# A nanobody against an archaeal acylphosphatase: the interface, variant by variant

The target is an archaeal acylphosphatase, a member of a family of small enzymes that hydrolyse acyl phosphates; the sequence may be a single domain of the protein. The binder is a nanobody. No molecule described here has been made or tested: structures and binding effects alike are computed.

The target sequence is MPAVKITVHGIVQGVGYRALVAEIAKQFGIKGYIENMPDGSVEILAIGKKSKIEEFLKLINVDTKHGPQVHKIDSHAEEETDSYDTFEIS

The starting nanobody, numbered sequentially along the chain, is QVQLVETGGGLVQAGGSLRLSCAASGSTYSIVIMGWFRQAPGKEREFVATIMIRRGRTYYADSVKGRFTISRDNGKNMVYLQMHSLKPEDTAIYYCAALTLDPSDPDRAYLYWGQGTQVTVSS

In silico complex, binder last:
């Protein structure tokens, strides 16, 4: 299946962002993981249909008053994989 | 807790228009995204459109781009789906959905669904 590695910058740790992304991933059939990185960013591996990954990328660009505020999203294609059965929060 | 009530479904001829409404009640301050999904008989539920509540950013499935518009009424907790140029393949039960982030437990997000409203497009 297609796979994309995503790095999300902003106010995205300790504000519920991973839970929000995981719920979106479930609805779009996205597998993979989401992980807080030591530099304050969040890393996502998104595995799914290309069209669903494209929609997923748009929806995770969240800006809330008292929670997550995404400033920048970087992404690049990864080698196709079927390594994940679910979307995991680590 | 969020409750969602859809209205506006019905029977319409191909090429026609219809406007769906979704009223949200309960803990609506926690809603971060609202949207519409649909399910035709014998098919999986599919994404139609979403709107980010804070800034109004919108996203659409490719199959409805240019024909459907999602919008929100400021201060009324209402979300609308304006549908134009309807086709028989748009026939489905349309569900309103709301994604919340629990302010008392920021590691939890919840998805709430309405009961759905039937849209039937005749040829």
């Amino acid at each position: 299946m297609p796979a994309v590695k995503i790095t999300v910058h902003g106010i995205v740790q300790g504000v519920g962002y991973r839970a929000l992304v995981a719920e979106i991933a479930k609805q779009f059939g996205i597998k993979g993981y989401i992980e807080n990185m030591p530099d304050g960013s969040v890393e996502i591996l998104a595995i799914g249909k290309k069209s669903k990954i494209e929609e997923f990328l748009k929806l995770i660009n969240v800006d809330t008053k008292h929670g997550p505020q995404v400033h920048k999203i970087d992404s690049h294609a990864e080698e196709e994989t079927d390594s994940y059965d679910t979307f995991e929060i680590s | 807790q969020v409750q969602l009530v859809e209205t506006g479904g019905g029977l319409v001829q191909a090429g026609g228009s219809l406007r769906l409404s979704c009223a949200a009640s309960g803990s609506t301050y926690s809603i971060v995204i609202m949207g519409w999904f649909r399910q035709a008989p014998g098919k999986e539920r599919e994404f139609v459109a979403t709107i980010m509540i804070r800034r109004g950013r919108t996203y659409y499935a490719d199959s409805v781009k240019g024909r459907f518009t999602i919008s929100r009424d400021n201060g009324k907790n209402m979300v609308y789906l304006q549908m134009h140029s309807l086709k028989p393949e748009d026939t489905a039960i349309y569900y309103c959905a709301a994604l919340t982030l629990d302010p008392s437990d920021p590691d939890r997000a919840y998805l709430y669904w309405g009961q759905g409203t039937q849209v039937t497009v005749s040829s």

The starting binder covers a surface of mixed character. One helical stretch, from A19 to F28, offers the nonpolar side chains of A19, L20, I24 and F28, interrupted by the polar E23 and Q27. A second, from E55 to L59, brings a charged pair, E55 and K58, beside the nonpolar L59. Between and around them lie the strand residues V62, D63 and T64 and the loop residues G16, N61, K65 and P68. The nanobody's CDR3 faces mainly the first helical stretch, with L99, L101, A109 and L111. Its CDR2 faces the second stretch and the strand, through T50, M52, R54, R55, R57 and Y59. V32 of CDR1 touches L20 and T64, and the framework residue F47 rests against F28 and E55.

Each variant below is compared with the reference, meaning the best design so far.

## 1. Y59F and L101I

The first variant combines a CDR2 mutation, Y59F, with a CDR3 mutation, L101I. In the starting design, Y59 lies against K58 and L59 and hydrogen-bonds to the backbone of K58, while L101 sits against G16 and P68. Per the model, the pair probably impairs recognition of the target. The interface is not placed reliably enough to describe new contacts. Y59F removes a hydroxyl group and so probably costs the hydrogen bond, but the two effects cannot be separated. The reference is unchanged.

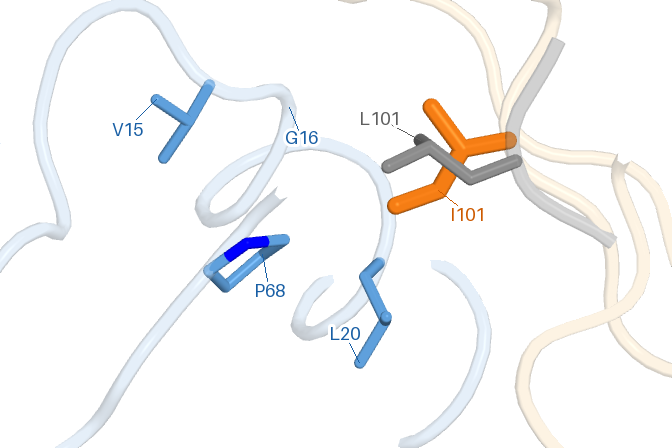
Close-up of L101I, with the old side chain gray, the new one orange and target residues V15, G16, L20 and P68 blue. Each close-up shows one of several predicted models, with close polar atoms joined by dashes; a bond that most other predictions lack is treated as absent in the text.

## 2. L99V

L99, in CDR3, packs against L20, E23 and I24 of the target's first helical stretch. The mutation L99V keeps the side chain nonpolar but shortens it. The affinity of this variant, set against the reference, is predicted to come out behind. Its new contacts cannot be read with confidence; the likely reason is that valine fills less of the space beside L20 and I24. L99 stays.

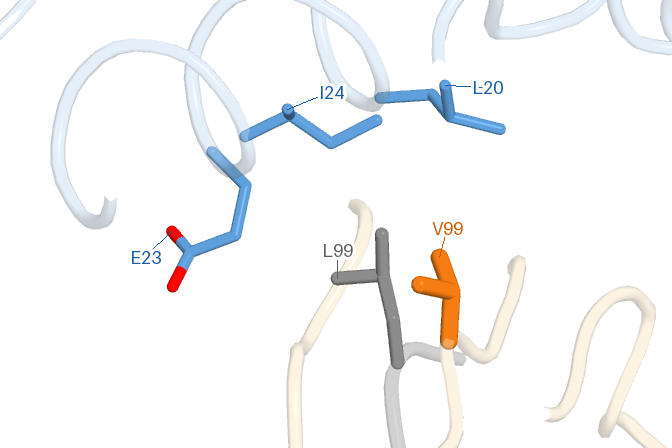
Close-up of L99V beside target residues L20, E23 and I24.

## 3. R54Y

R54, in CDR2, rests against K65, a target residue of the same charge. The mutation R54Y replaces it with a neutral aromatic side chain. If R54Y is made in this binder, predicted binding to the target goes up by a wide margin. Y54 now packs against D63, T64 and K65. Elsewhere, E44 gains a salt bridge with K49, the backbone of R45 hydrogen-bonds to K52, and F47 reaches L59, although M52 loses L59 and R57 loses its hydrogen bond to the backbone of N61. Relief of the repulsion near K65, together with the broader aromatic contact, probably contributes. The R54Y variant becomes the reference.

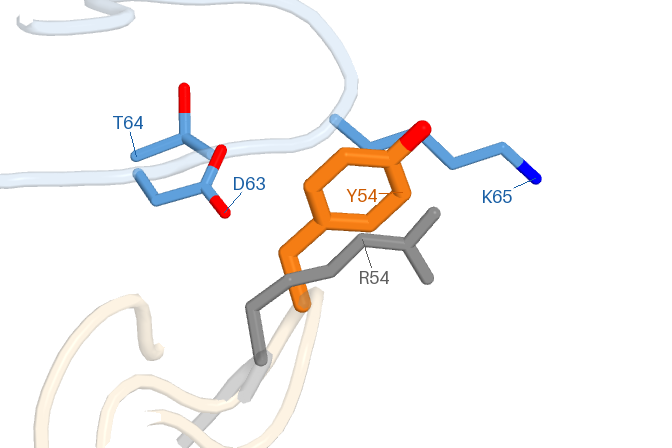
Close-up of R54Y beside target residues D63, T64 and K65.

## 4. A109I and L111F

Both mutations enlarge nonpolar CDR3 residues. In the reference, A109 touches A19 and L20, and L111 touches E23 and Q27. From what the model says, the pair likely has no effect on binding. I109 adds E23 to its contacts and F111 exchanges E23 for I24, but F47 loses L59 and L101 loses G16. Gains and losses of nonpolar contact may roughly cancel. The reference stands.

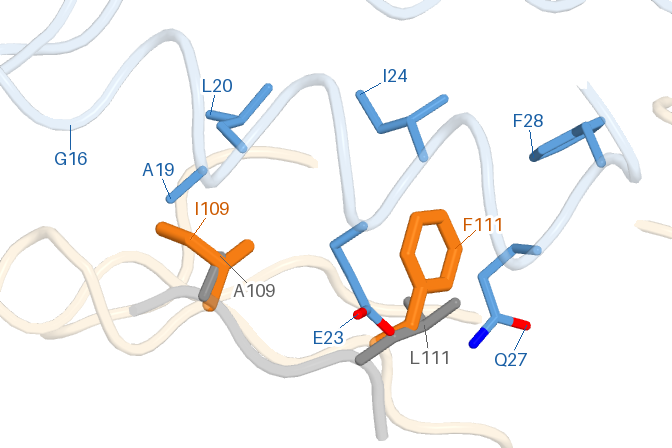
Close-up of A109I and L111F beside target residues G16, A19, L20, E23, I24, Q27 and F28.

## 5. Y59E

In the reference, Y59 of CDR2 packs against K58 and N61 and hydrogen-bonds to both the side chain and the backbone of N61. Y59E exchanges this aromatic residue for an acidic one. It is the Y59E variant whose binding to the target is assessed here, and that binding is predicted to be stronger than the reference's. E59 makes only light contact with K58 and N61, while R57 recovers its hydrogen bond to the backbone of N61 and packs there. A negative charge near K58 is a plausible source of the gain, though no salt bridge is seen. Y59E is carried forward.

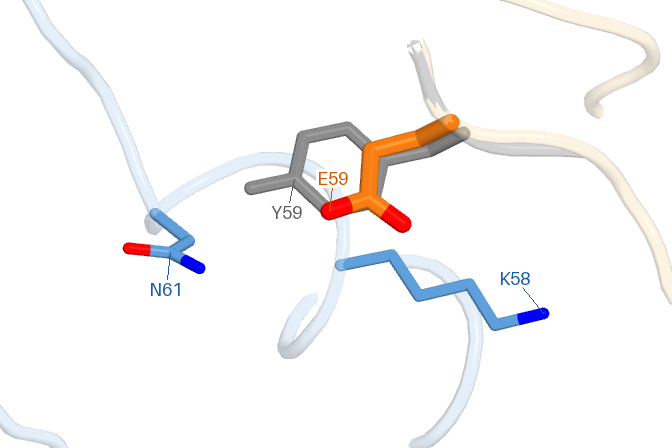
Close-up of Y59E beside target residues K58 and N61.

## 6. R57E and A109F

R57 of CDR2 packs against N61 and hydrogen-bonds to its backbone; A109 of CDR3 touches A19 and L20. This variant reverses the charge at the first position with R57E and places a large aromatic ring at the second with A109F. Per the model, the combination probably impairs recognition of the target severely. The new contacts are too uncertain to describe. Loss of the arginine's hydrogen bond and crowding by phenylalanine are both possible causes, and nothing here separates them. The reference is retained.

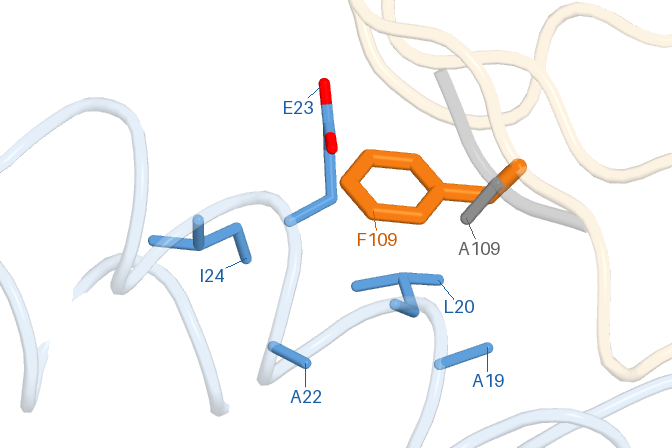
Close-up of A109F, laid onto the earlier design's pose, with target residues A19, L20, A22, E23 and I24.

## 7. L101M

L101, in CDR3, now packs against G16, L20 and P68. L101M substitutes another nonpolar side chain, similar in size but more flexible. The affinity of the L101M variant, set against the reference, is predicted to come out even. M101 keeps all three contacts, and L111 and W113 additionally reach F28. The like-for-like nonpolar character probably explains the neutral result. L101 remains in the reference.

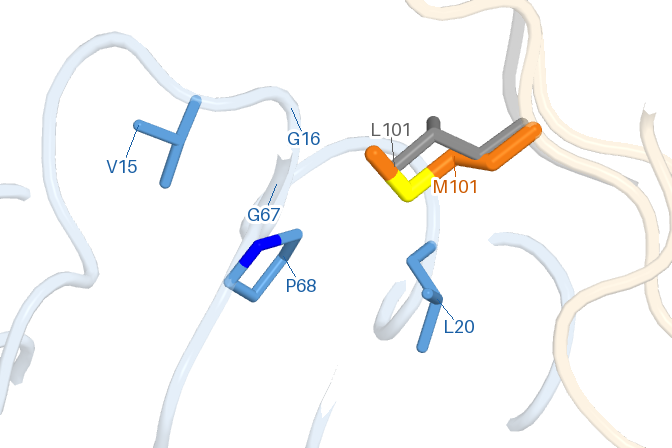
Close-up of L101M beside target residues V15, G16, L20, G67 and P68.

## 8. R55P and L101A

R55 of CDR2 lies loosely near D63, and L101 of CDR3 packs against G16, L20 and P68. R55P removes a positive charge; L101A removes most of a nonpolar side chain. If both are made in this binder, predicted binding to the target goes down. P55 still only grazes D63, and A101 keeps just a slight contact with L20. R57 gains a salt bridge with D63, but Y54 no longer packs on that residue. The lost nonpolar contact at position 101 probably matters, though R55P may share the blame. Neither mutation is kept.

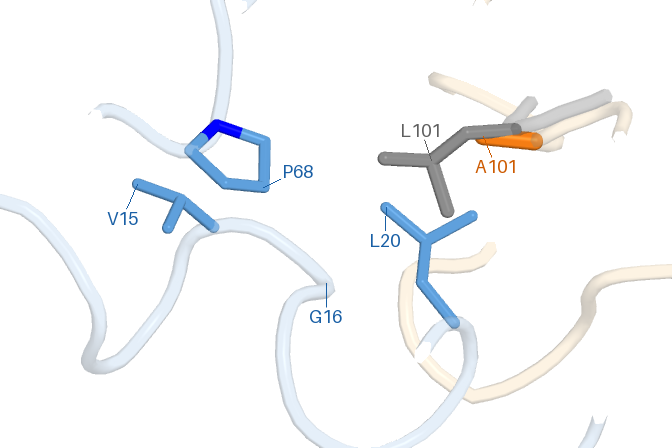
Close-up of L101A beside target residues V15, G16, L20 and P68.

## 9. V32L and A109G

V32, in CDR1, packs on T64, and A109, in CDR3, on A19 and L20. V32L enlarges the first side chain and A109G removes the second. From what the model says, this pair likely diminishes binding, and strongly. L32 reaches L20 as well as T64, whereas G109 makes only faint contact with A19 and E23. Since glycine has no side chain to pack, the loss at position 109 may outweigh the added contact at 32. The reference does not change.

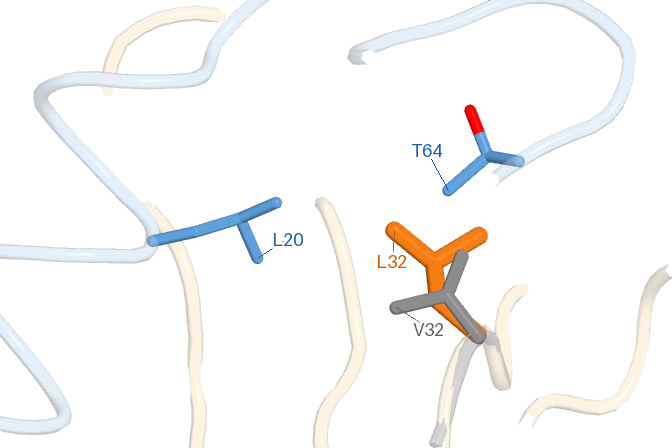
Close-up of V32L beside target residues L20 and T64.

## 10. V32I and Y110H

V32 again starts from its contact with T64; Y110, in CDR3, lies only lightly against E23. V32I adds nonpolar bulk, and Y110H exchanges one aromatic ring for a more polar one. It is the double variant whose binding to the target is assessed here, and that binding is predicted to be stronger than the reference's. I32 packs on L20 and T64, H110 still only skims E23, and L101 loses L20. The extra nonpolar contact with L20 may help, but L32 made the same contacts in a much weaker variant, so the credit stays open. Both mutations enter the reference.

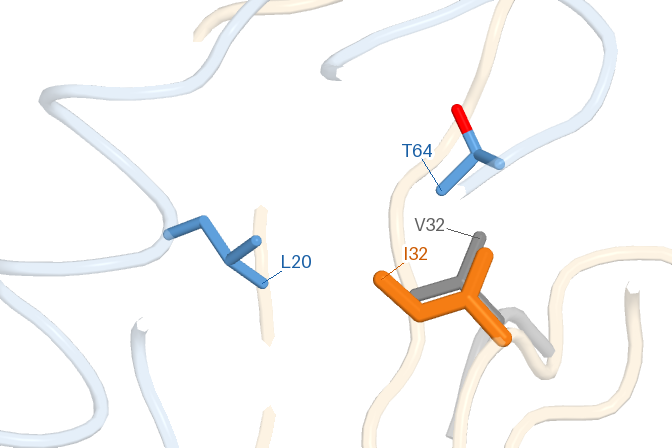
Close-up of V32I beside target residues L20 and T64.

## 11. L101F and A109L

Two CDR3 residues grow here. L101 packs on G16 and P68, and A109 on L20. Per the model, L101F with A109L probably impairs recognition of the target. Direct contact actually increases: F101 adds L20, and L109 adds A19 and E23. Yet L111 loses its packing on E23 and its backbone hydrogen bond to that residue, and W113 loses a hydrogen bond to Q27. The added bulk may disturb these neighbours. The reference keeps L101 and A109.

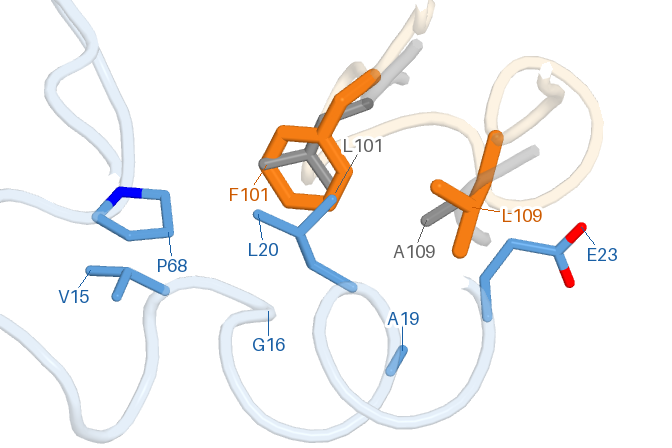
Close-up of L101F and A109L beside target residues V15, G16, A19, L20, E23 and P68.

## 12. R55Y

R55, in CDR2, sits close to D63 without firm contact. R55Y replaces its positive charge with a neutral aromatic ring. The affinity of the R55Y variant, set against the reference, is predicted to come out far behind. Y55 packs on D63, T64 and K65, but Y54 loses D63 and T64. The new ring thus largely takes over contacts already made, while the positive charge near acidic D63 disappears. R55 stays.

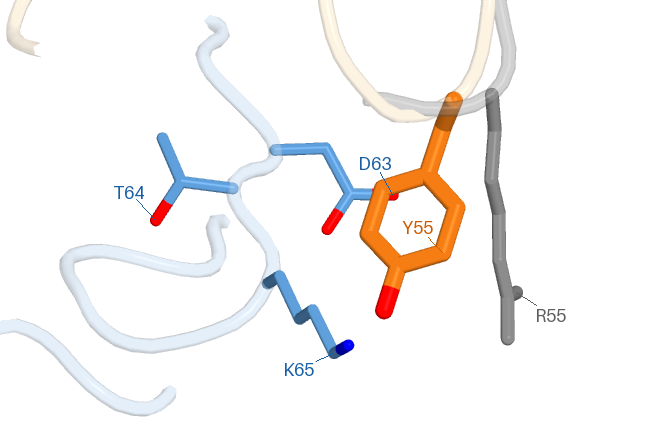
Close-up of R55Y beside target residues D63, T64 and K65.

## 13. I33V and M52N

I33, in CDR1, lightly touches L59 and V62; M52, in CDR2, packs on V62. I33V trims a nonpolar side chain, and M52N introduces a polar one. If both are made in this binder, predicted binding to the target goes up. V33 keeps a faint contact with V62, while N52 packs on V62 and D63 and hydrogen-bonds to the backbone of D63. R57 also gains hydrogen bonds, to N61 and to the backbone of V62. The new polar contacts probably help, although the pair is not resolved into separate effects. This variant becomes the reference.

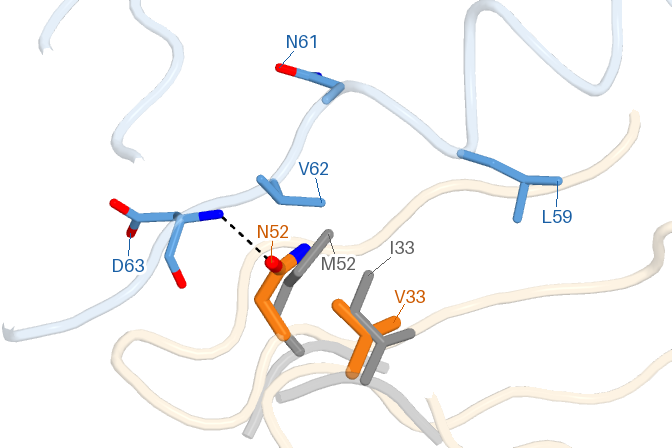
Close-up of M52N and I33V beside target residues L59, N61, V62 and D63.

## 14. Y54R and E59Y

This variant restores two earlier CDR2 residues. Y54 packs on D63, T64 and K65; E59 packs on K58 and hydrogen-bonds to N61. From what the model says, Y54R with E59Y likely diminishes binding by a large margin. R54 even gains a salt bridge with D63 and a hydrogen bond to the backbone of T64, but R57 loses its contacts with N61. The changes also put positive charge beside K65 and take negative charge from beside K58, a likely cost. The reference is kept.

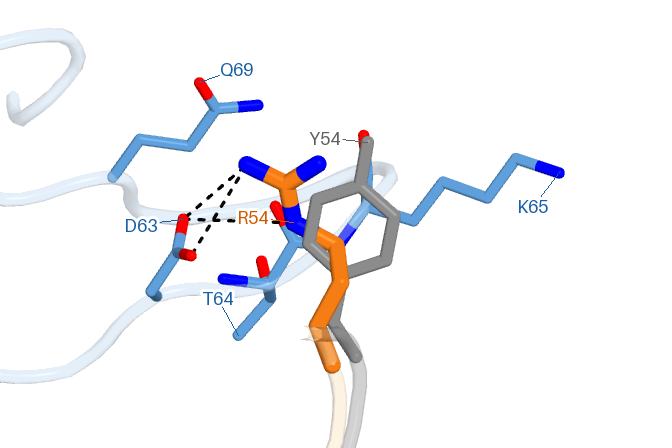
Close-up of Y54R beside target residues D63, T64, K65 and Q69.

## 15. R57K

R57, in CDR2, hydrogen-bonds to the side chain of N61 and to the backbone of N61, V62 and V70, and packs on N61 and D63. R57K keeps the positive charge on a different side chain. It is the R57K variant whose binding to the target is assessed here, and that binding is predicted to be on par with the reference's. K57 retains both hydrogen bonds to N61 but loses those to V62 and V70. The preserved charge and N61 contacts probably suffice. R57 remains in the reference.

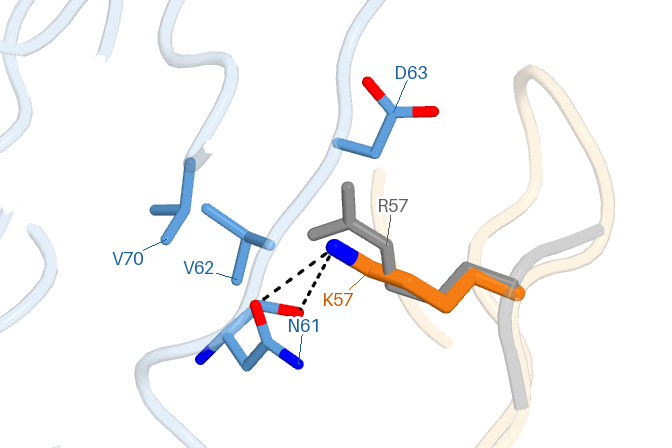
Close-up of R57K beside target residues N61, V62, D63 and V70.

## 16. Y54R and R108H

Y54 has the contacts described above, and R108, in CDR3, packs on A19. Per the model, Y54R with R108H probably impairs recognition of the target, and heavily. R54 again pairs with D63 and hydrogen-bonds to the backbone of T64, H108 barely meets A19, and R57 no longer packs on D63. The visible contacts do not account for so large a loss; renewed repulsion near K65 is one possible part of it. Neither mutation is adopted.

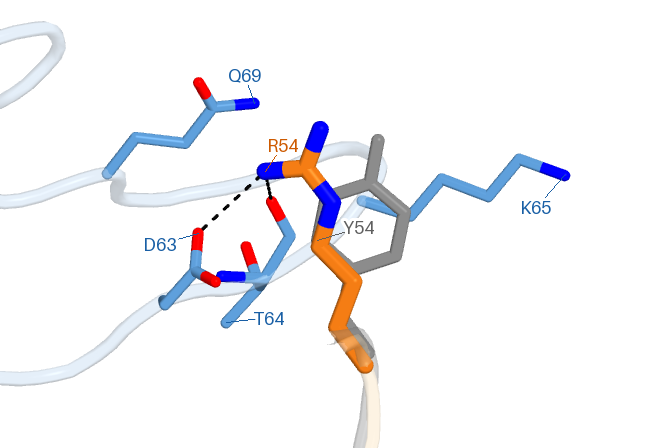
Close-up of Y54R beside target residues D63, T64, K65 and Q69.

## 17. V33F and N52L

V33 lightly touches V62, while N52 packs on V62 and D63 and hydrogen-bonds to the backbone of D63. V33F and N52L make both positions larger and nonpolar. The affinity of this variant, set against the reference, is predicted to come out even. F33 packs on V62, and L52 keeps its packing but not its hydrogen bond; R57 also loses its packing on D63 and some hydrogen bonds. Added nonpolar contact may offset the lost polar ones. The reference is unchanged.

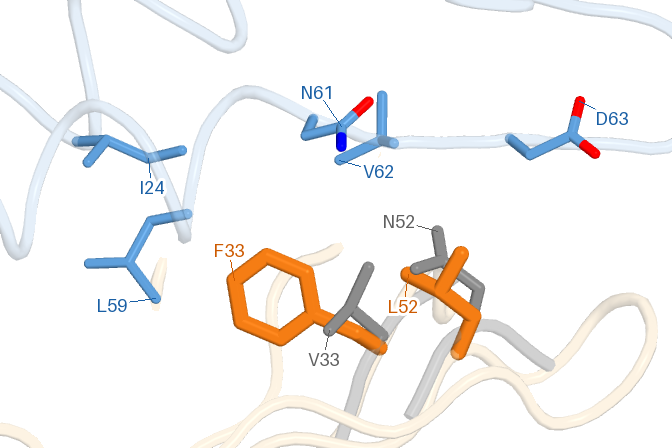
Close-up of N52L and V33F beside target residues I24, L59, N61, V62 and D63.

## The resulting design and what the target asks for

The overall best is the I33V and M52N variant, which also carries R54Y, Y59E, V32I and Y110H. Its binding is predicted to be far stronger than that of the starting nanobody. Its sequence is QVQLVETGGGLVQAGGSLRLSCAASGSTYSIIVMGWFRQAPGKEREFVATINIYRGRTEYADSVKGRFTISRDNGKNMVYLQMHSLKPEDTAIYYCAALTLDPSDPDRAHLYWGQGTQVTVSS

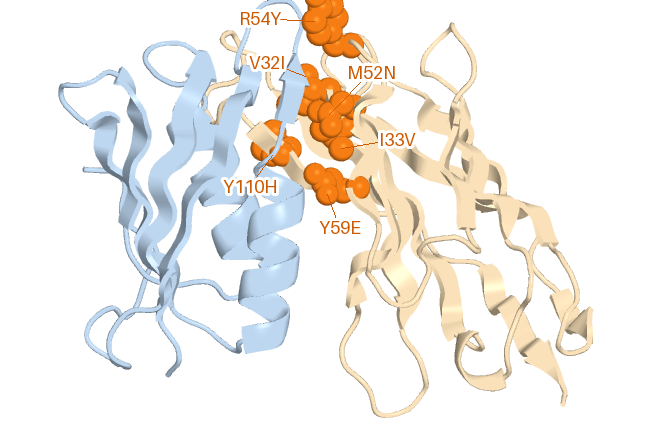
The whole final complex, with the target pale blue, the binder pale orange and the side chains that differ from the start shown as orange spheres.

The predictions favor a CDR2 matched to the target's charges. Position 54 has the clearest preference: a neutral aromatic residue beside D63, T64 and K65. Both variants that return arginine there fare much worse despite a salt bridge with D63, although each carries a second mutation. Position 55 favors arginine near D63, and tyrosine is a poor substitute. Position 57 favors a positive side chain that can hydrogen-bond to N61; lysine serves about as well as arginine, while the glutamate variant is confounded by A109F. Position 59 favors an acid near K58. At position 52, asparagine bonds to the backbone of D63, but leucine combined with V33F performs equally well, so polarity is not strictly required.

CDR3 meets the first helical stretch and calls for nonpolar side chains of fitted size. Leucine at 99 is preferred to the shorter valine. At 101, leucine and methionine are equivalent, while the isoleucine, alanine and phenylalanine variants are weaker, always alongside another mutation. Alanine at 109 is a sound default: the glycine, leucine and phenylalanine variants fall behind, yet isoleucine is tolerated together with L111F. In CDR1, isoleucine at 32 is favorable in combination with Y110H, its own share unknown.

What the predictions advise against is positive charge beside K65, loss of positive charge near D63, and CDR3 side chains trimmed or enlarged without regard to their neighbours. More contacts alone do not ensure stronger predicted binding.